Side-chain edits in a minibinder against a HigA family antidote protein

The target is a bacterial addiction module antidote protein of the HigA family: MSNKKNLLPMIHPGEILLEEFIRPLDLSLAAVSRATSIPASRLTEITKCRRSITAETALRLARFFGTTPAFWVGLQAEHDLEAAERAVGKKVKKEVTALAR

The starting design is an 82-residue minibinder: NELIYRLEIYLRAFFQDLADRGYDPRVAEVLEAVKAARSPREFLEEAKKFREFGDPGELVAGAALKVLDKLEAAVEEAERAQ

Folding the sequences together gives this model.
């Protein structure tokens, strides 16, 4: 059995930023960096899915692209929860017992 | 299926953003229906209603339509594997 079928790729918020916002508008990362004042190296790392979208970055992207800031923060939070579930979910279930009621 | 689960999360986020910005009153109905869905097939069928009014030229709506296409393919592939 291939583990690839059971561990499907995660969709990082940086992929959404690149493929659904930047590329359709025919923008360069340099142009986005200038318009948002986000360092170009940081945008590169975000779009390569190696850096999280922080709340400040979310505010800047929301203003530039016309989304809510919650959109970016929410995508990042969902990614982070999924990544954490994959990394430590079984450990957490073993180590932490739900509060008895 | 992790891919299906993640695409559903992204679609809910897109629909929430559109609803928050007042894109179209029908988005709130779609959003509530997908949140209540009990299976990937049910989620997909409710989310597909967005195709009736989503503008592919709007950034978030366009992204939602693209992710919806990916979800449909993933659900169909998963069902064929059963």
């Amino acid at each position: 059995m291939s583990n690839k079928k059971n561990l499907l790729p995660m969709i990082h918020p940086g992929e959404i930023l690149l493929e659904e916002f930047i590329r359709p508008l025919d923008l360069s990362l340099a142009a986005v960096s200038r318009a948002t004042s986000i360092p170009a190296s940081r945008l590169t790392e975000i779009t390569k899915c190696r850096r999280s979208i922080t709340a400040e970055t979310a505010l800047r992207l929301a203003r530039f692209f016309g989304t809510t800031p919650a959109f970016w923060v929410g995508l990042q939070a969902e990614h982070d929860l999924e990544a954490a579930e994959r990394a430590v979910g079984k450990k957490v279930k073993k180590e932490v017992t739900a509060l008895a009621r | 299926n992790e891919l299906i689960y993640r695409l559903e999360i992204y679609l809910r986020a897109f629909f929430q953003d559109l609803a928050d910005r007042g894109y179209d009153p029908r988005v709130a109905e779609v959003l509530e229906a997908v949140k209540a869905a009990r299976s990937p097939r049910e989620f997909l069928e409710e989310a597909k209603k967005f195709r009736e009014f989503g503008d592919p030229g709007e950034l978030v709506a366009g992204a939602a339509l693209k992710v919806l296409d990916k979800l449909e393919a993933a659900v169909e592939e998963a069902e064929r594997a059963q």

The site is a hydrophobic patch, formed by target Ile11, Ile16, Phe21, Leu25, Phe65, Phe71 and Leu75, with a polar border that includes Glu20, Glu82, Arg86 and the loop from Gly66 to Thr68. The binder lays helix 1 across it, while helix 4 covers the side around target Glu20 and Phe21. All structures and binding outcomes here are computed, and would take experiments to confirm. Each variant is made from, and compared with, the best design so far, called the parent.

1. D17P gives a large predicted loss. In the parent, Asp17 on helix 1 hydrogen-bonds to the backbone and side chain of target Thr68 and rests against Phe71. With proline, the binder cannot be placed reliably. Proline cannot make those bonds, and it probably distorts the helix too.

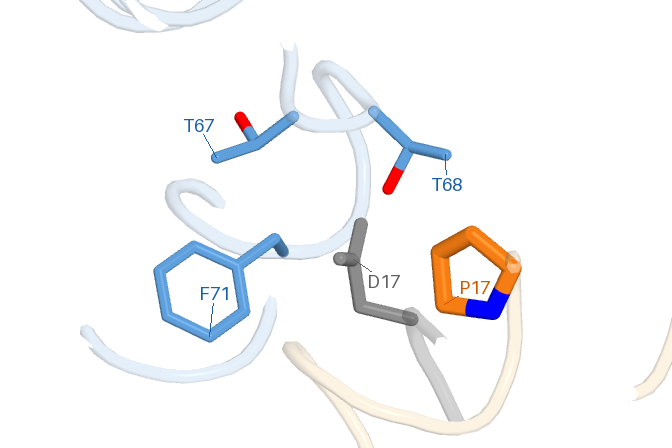
D17P laid onto the parent's pose, with the old side chain gray, the new one orange, and target Thr67, Thr68 and Phe71 blue. Dashes in these pictures mark polar contacts in a single prediction; the text counts only contacts that most of the models share.

2. V60L is expected to hurt. Both residues at this helix 4 position touch target Phe21, but with leucine, binder Ala13, Phe14 and Arg21 lose contact with target Leu75, Ile16 and Thr67, respectively. The longer side chain may disturb how helix 1 sits.

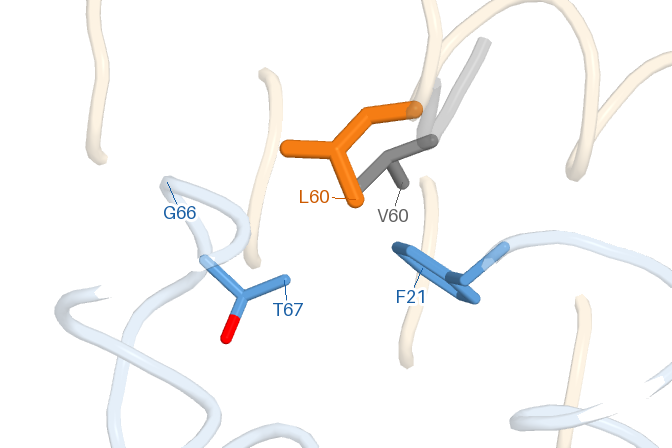
V60L beside target Phe21, Gly66 and Thr67.

3. A63Y makes a poorer predicted binder. Ala63 on helix 4 lies against target Glu20, whereas tyrosine meets Phe21 and the binder shifts. New contacts form, but binder Phe14 leaves target Ile16 and binder Leu59 leaves target Phe21. The ring seems too big for the original fit.

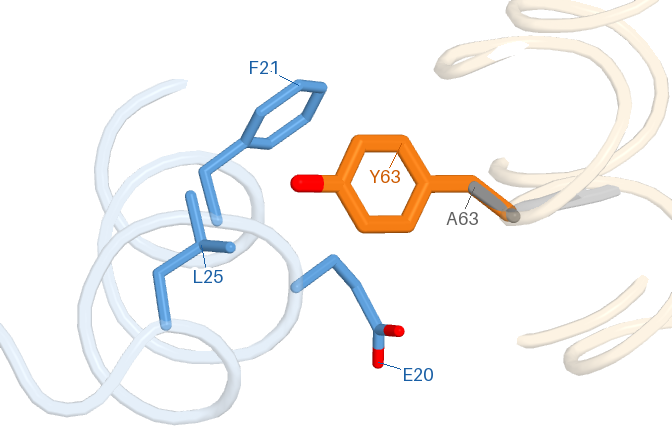
A63Y near target Glu20, Phe21 and Leu25, with the parent laid onto the new pose.

4. R21Y brings a large predicted loss. Arg21 on helix 1 hydrogen-bonds to the backbone of target Gly66 and lies along Thr67 and Thr68. The variant has no dependable docking, suggesting that a rigid ring cannot replace arginine's flexible hydrogen-bond donor.

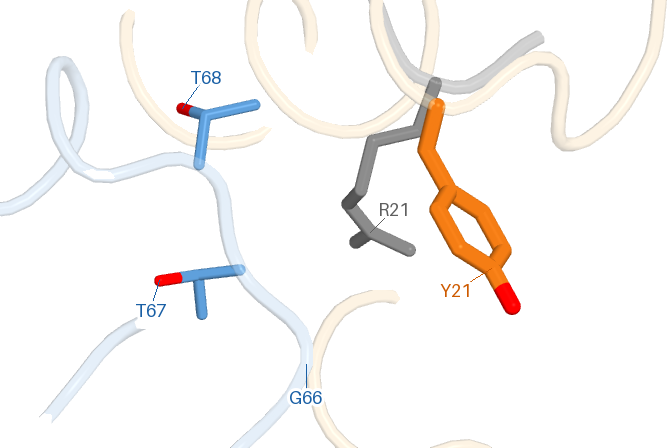
R21Y with target Gly66, Thr67 and Thr68.

5. Y5R is a predicted gain. Tyr5 on helix 1 only grazes target Glu82, while arginine forms a salt bridge with it. That pairing apparently outweighs the repulsion from nearby target Arg86. This variant becomes the parent.

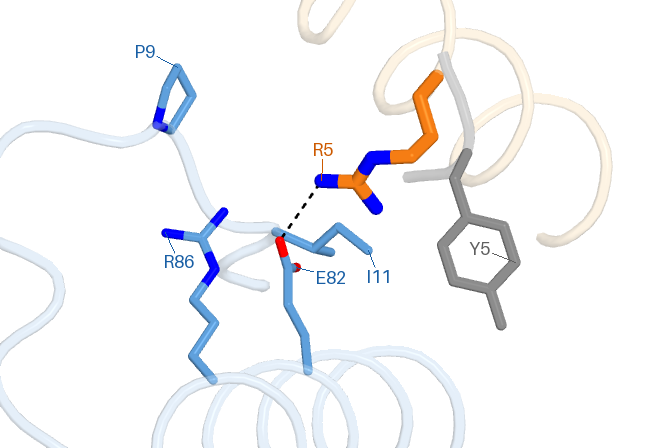
Y5R among target Pro9, Ile11, Glu82 and Arg86.

6. R6E is expected to hurt. In the new parent, Arg6 on helix 1 touches target Pro9 and forms a salt bridge with Glu15. Glutamate touches target Ile11 instead and puts a negative charge beside Glu15, probably turning attraction into repulsion.

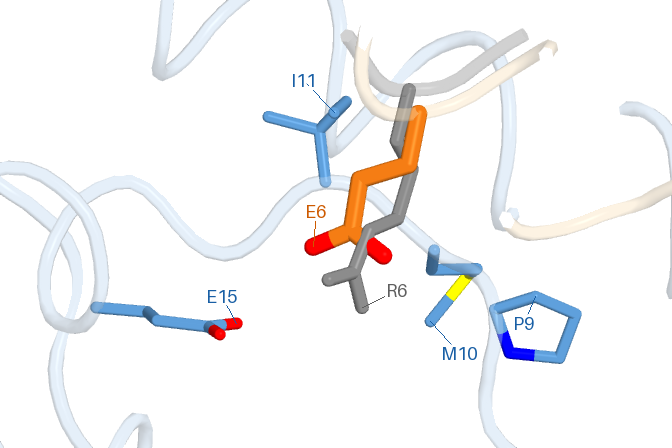
R6E with target Pro9, Met10, Ile11 and Glu15.

7. F14I yields a poorer predicted binder. Phe14 on helix 1 sits against target Ile16 and Phe71, but isoleucine scarcely reaches Phe71, and binder Tyr10 loses its hydrogen bond to target Glu15. Isoleucine, branched close to the backbone, seems poorly shaped to fill this space.

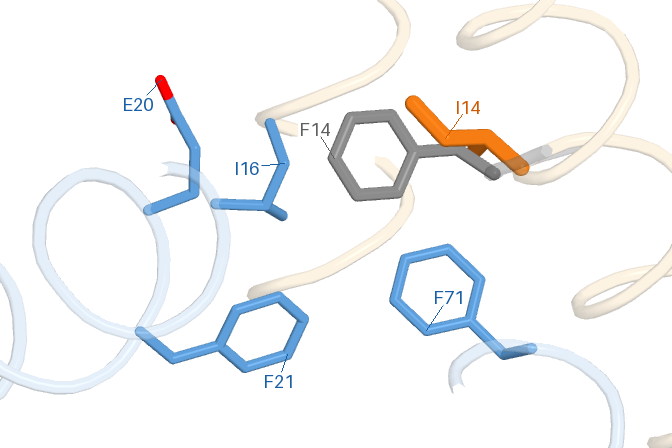
F14I amid target Ile16, Glu20, Phe21 and Phe71.

8. Y10A causes a large predicted loss. Tyr10 on helix 1 covers target Ile11 and Ile16 and hydrogen-bonds to Glu15. Alanine keeps only a glancing contact with Ile16, which binder Phe14 also stops touching. Losing packing and a polar bond together probably accounts for the cost.

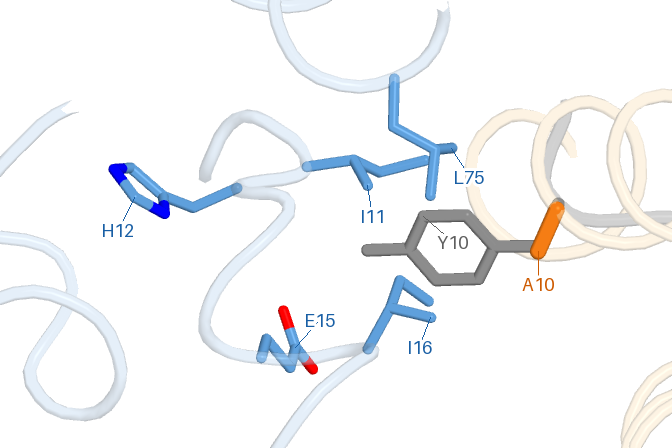
Y10A facing target Ile11, Glu15 and Ile16.

9. Y10A/D17E is a much poorer predicted binder. No reliable complex emerges to compare with the parent, where Tyr10 bonds to target Glu15 and Asp17 to target Thr68. Y10A was already costly alone, so the effect of lengthening the acid is uncertain.

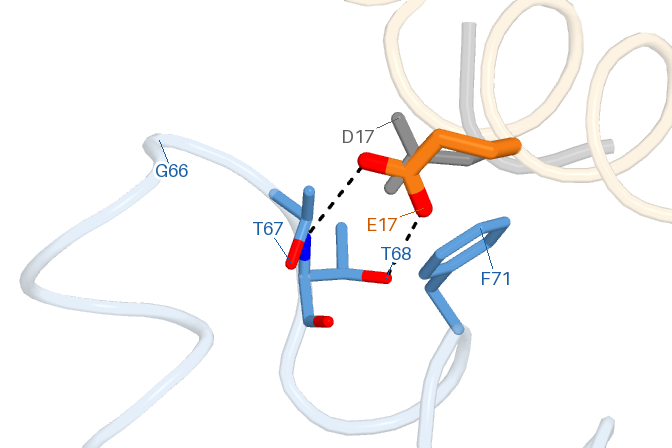
The D17E edit near target Gly66, Thr67, Thr68 and Phe71.

10. D17N is expected to hurt greatly. Asparagine keeps aspartate's contacts with target Thr67 and Phe71 and its bond to the Thr68 side chain, but loses the bond to the Thr68 backbone. Binder Arg21 also slips off Thr67. The loop appears to need a carboxylate, in which both oxygens accept hydrogen bonds.

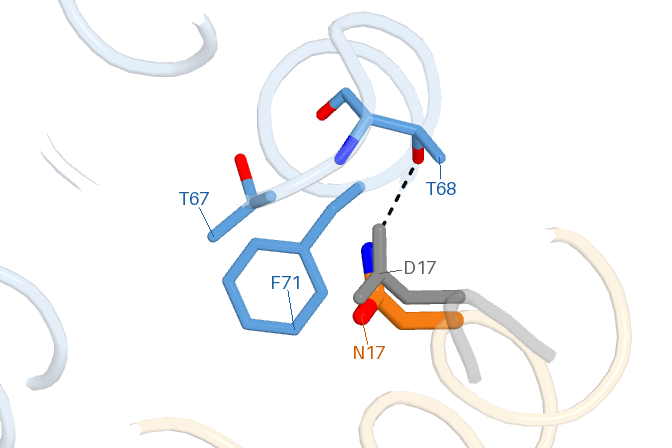
D17N against target Thr67, Thr68 and Phe71.

11. E2R leaves predicted binding about the same. Glu2 on helix 1 touches target Pro9 and sits near the like-charged Glu82. Arginine adds contact with target Ile11 and a salt bridge to Glu15. However, the binder shifts, breaking its Arg5 bridge to Glu82 and its Tyr10 bond to Glu15. The changes seem to cancel, and the parent keeps Glu2.

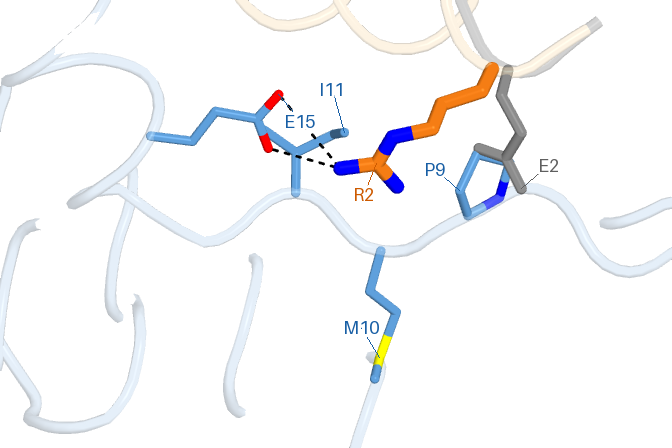
E2R near target Pro9, Ile11 and Glu15, with the parent laid onto the new pose.

12. K66R gives a large predicted gain. In the parent, Lys66 on helix 4 only brushes target Glu20 and Pro24. Arginine forms a salt bridge with Glu20, hydrogen-bonds to its backbone and rests on Pro24, while binder Tyr10 gains a bond to the backbone of target His12. The broad guanidinium group probably helps by engaging side chain and backbone at once. The edit is carried forward.

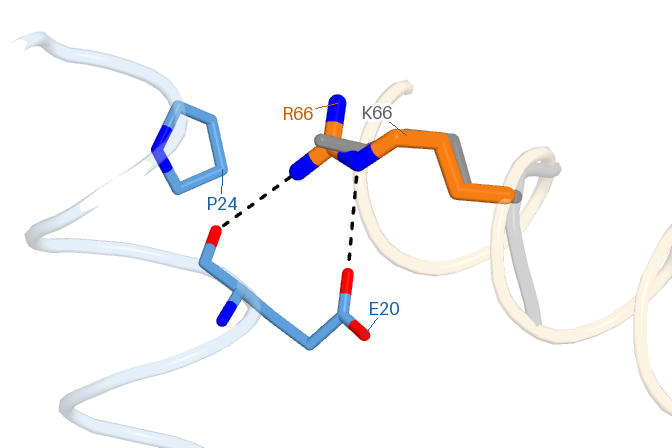
K66R beside target Glu20 and Pro24.

13. R21W makes a much poorer predicted binder. Binder Arg21's bond to target Gly66 and its packing along Thr67 and Thr68 give way to a faint contact with Thr68. As with tyrosine, aromatic bulk seems no substitute for that backbone bond.

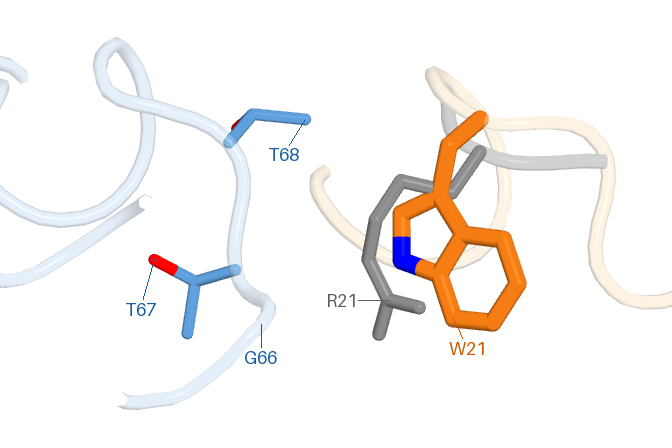
R21W alongside target Gly66, Thr67 and Thr68.

14. R5I/Y10F is a large predicted loss. Binder Ile5 has no lasting target contact, so the salt bridge to target Glu82 is gone. Binder Phe10 still touches target Ile11, Glu15 and Ile16, but loses Leu75 and, lacking tyrosine's hydroxyl, the bonds to His12 and Glu15. Both edits remove polar contacts, and their effects cannot be separated.

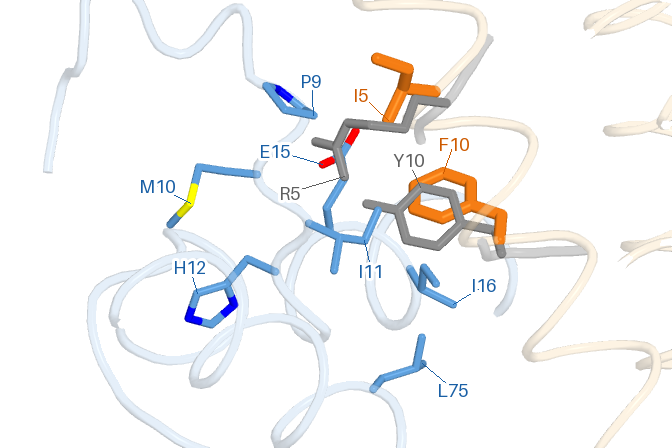
R5I/Y10F with target Pro9, Ile11, His12, Glu15, Ile16 and Leu75.

15. R6G/R66K is expected to hurt. Binder Arg6 lies against target Ile11, whereas glycine hardly meets Met10 or Ile11. Binder Lys66 retains the salt bridge to target Glu20 but lacks arginine's backbone bond and Pro24 contact. Undoing the earlier gain could explain the loss, leaving glycine's share unknown.

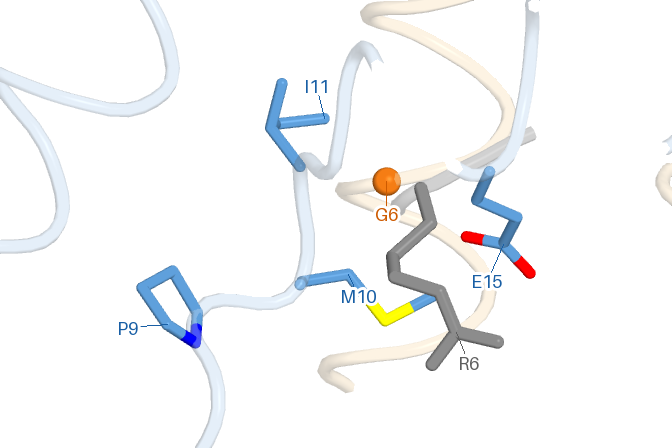
The R6G edit near target Pro9, Met10, Ile11 and Glu15.

16. F14L/L59I produces a better predicted binder. Binder Leu14 keeps phenylalanine's contacts with target Ile16, Phe21 and Phe71 and drops Glu20. On helix 4, Ile59 keeps target Phe21 and Leu25 and drops Phe65, while binder Ala63 now meets Phe21. The fit around Phe21 may be snugger, but the contacts do not clearly explain the gain, and neither edit is tested alone. Both enter the parent.

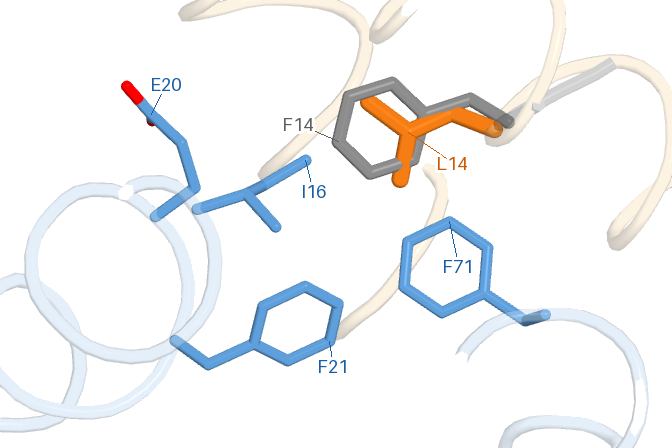
The F14L edit amid target Ile16, Glu20, Phe21 and Phe71.

17. Y10K is predicted to be roughly neutral. Lysine gives up tyrosine's hydrogen bonds and its contact with target Leu75, yet still lies along Ile11 and Ile16 and forms salt bridges with target Glu15, Glu19 and Glu20. Elsewhere, binder Arg5 loses its bridge to target Glu82. A long chain with a charged tip apparently compensates for these losses. Tyr10 stays in the parent.

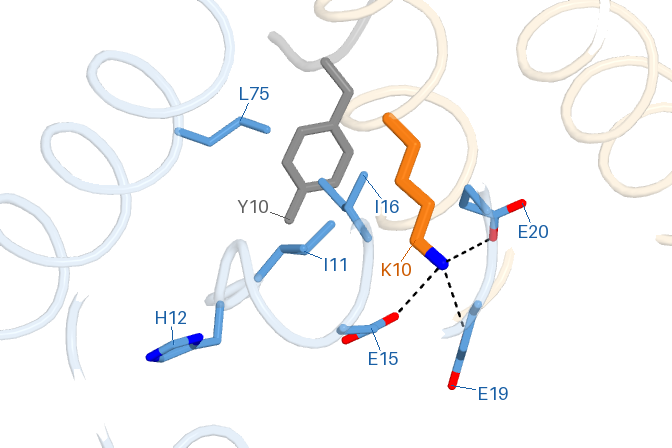
Y10K among target Ile11, Glu15, Ile16, Glu19 and Glu20.

18. R66E results in a predicted loss. Binder Arg66's salt bridge and backbone bond to target Glu20 disappear, along with its contact with Pro24. The new carboxylate sits close to Glu20 and presumably repels it.

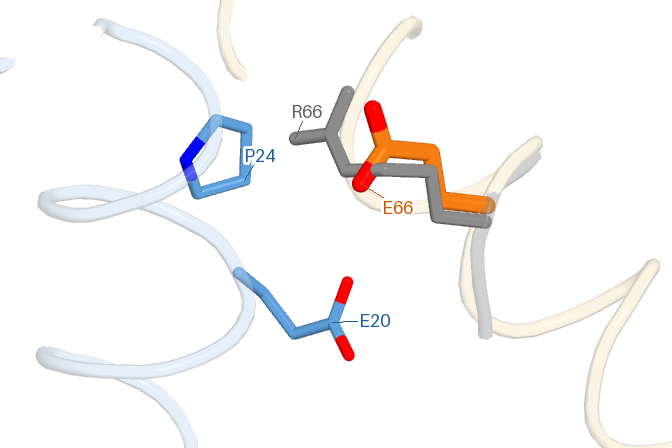
R66E next to target Glu20 and Pro24.

19. I59Y is expected to hurt. Binder Ile59 touches target Phe21 and Leu25, while tyrosine keeps Leu25 and trades Phe21 for Phe65. Both leucine and isoleucine reach Phe21, so that contact may be the more valuable one.

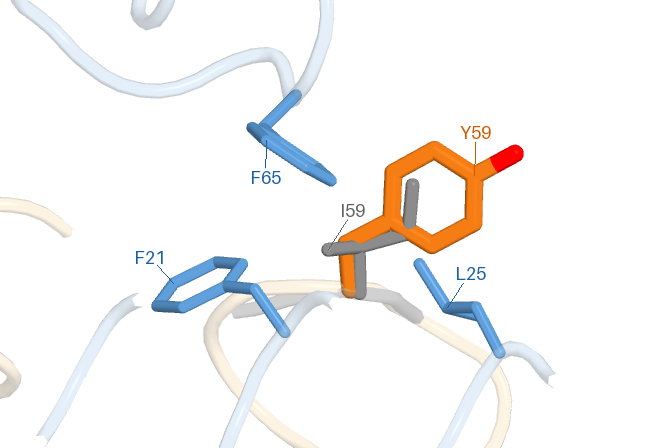
I59Y with target Phe21, Leu25 and Phe65.

The best design is variant 16, which carries Y5R/F14L/L59I/K66R and is a much better predicted binder than the start, with a confidently modelled interface: NELIRRLEIYLRALFQDLADRGYDPRVAEVLEAVKAARSPREFLEEAKKFREFGDPGEIVAGAALRVLDKLEAAVEEAERAQ

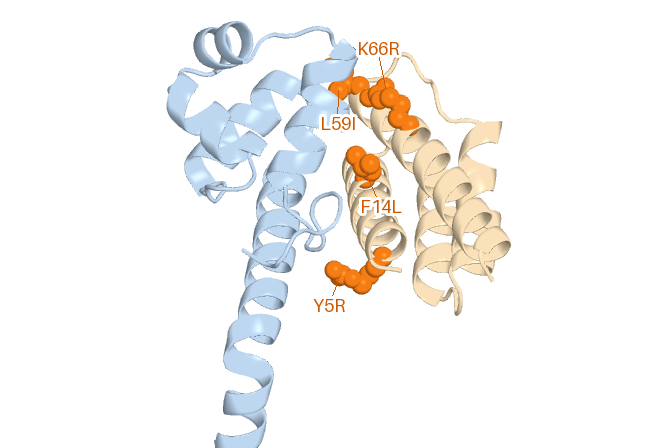
The final complex, with the target pale blue, the binder pale orange and the side chains that differ from the start as orange spheres.

The predictions favor a binder that covers the hydrophobic patch and hydrogen-bonds to the target backbone around it. At the target's Gly66 to Thr68 loop, they call for binder Asp17 and Arg21, where every replacement tried brings a large predicted loss, even asparagine for aspartate. Binder position 66 is best served by arginine, which holds target Glu20 by both side chain and backbone. Binder position 10 appears to need length to cover target Ile11 and Ile16 plus a polar tip for Glu15, which tyrosine and lysine both supply.

Over the patch, the predictions favor medium aliphatic side chains, with binder Leu14 and Ile59 as a pair, and the smaller Val60 and Ala63 beside them. Arginines at binder positions 5 and 6 suit target Glu82 and Glu15, though another at position 2 adds no predicted benefit. The things to avoid in the binder are acids at 6 or 66, alanine at 10, isoleucine at 14, proline at 17, aromatic rings at 21 or 59, and extra bulk at 60 or 63.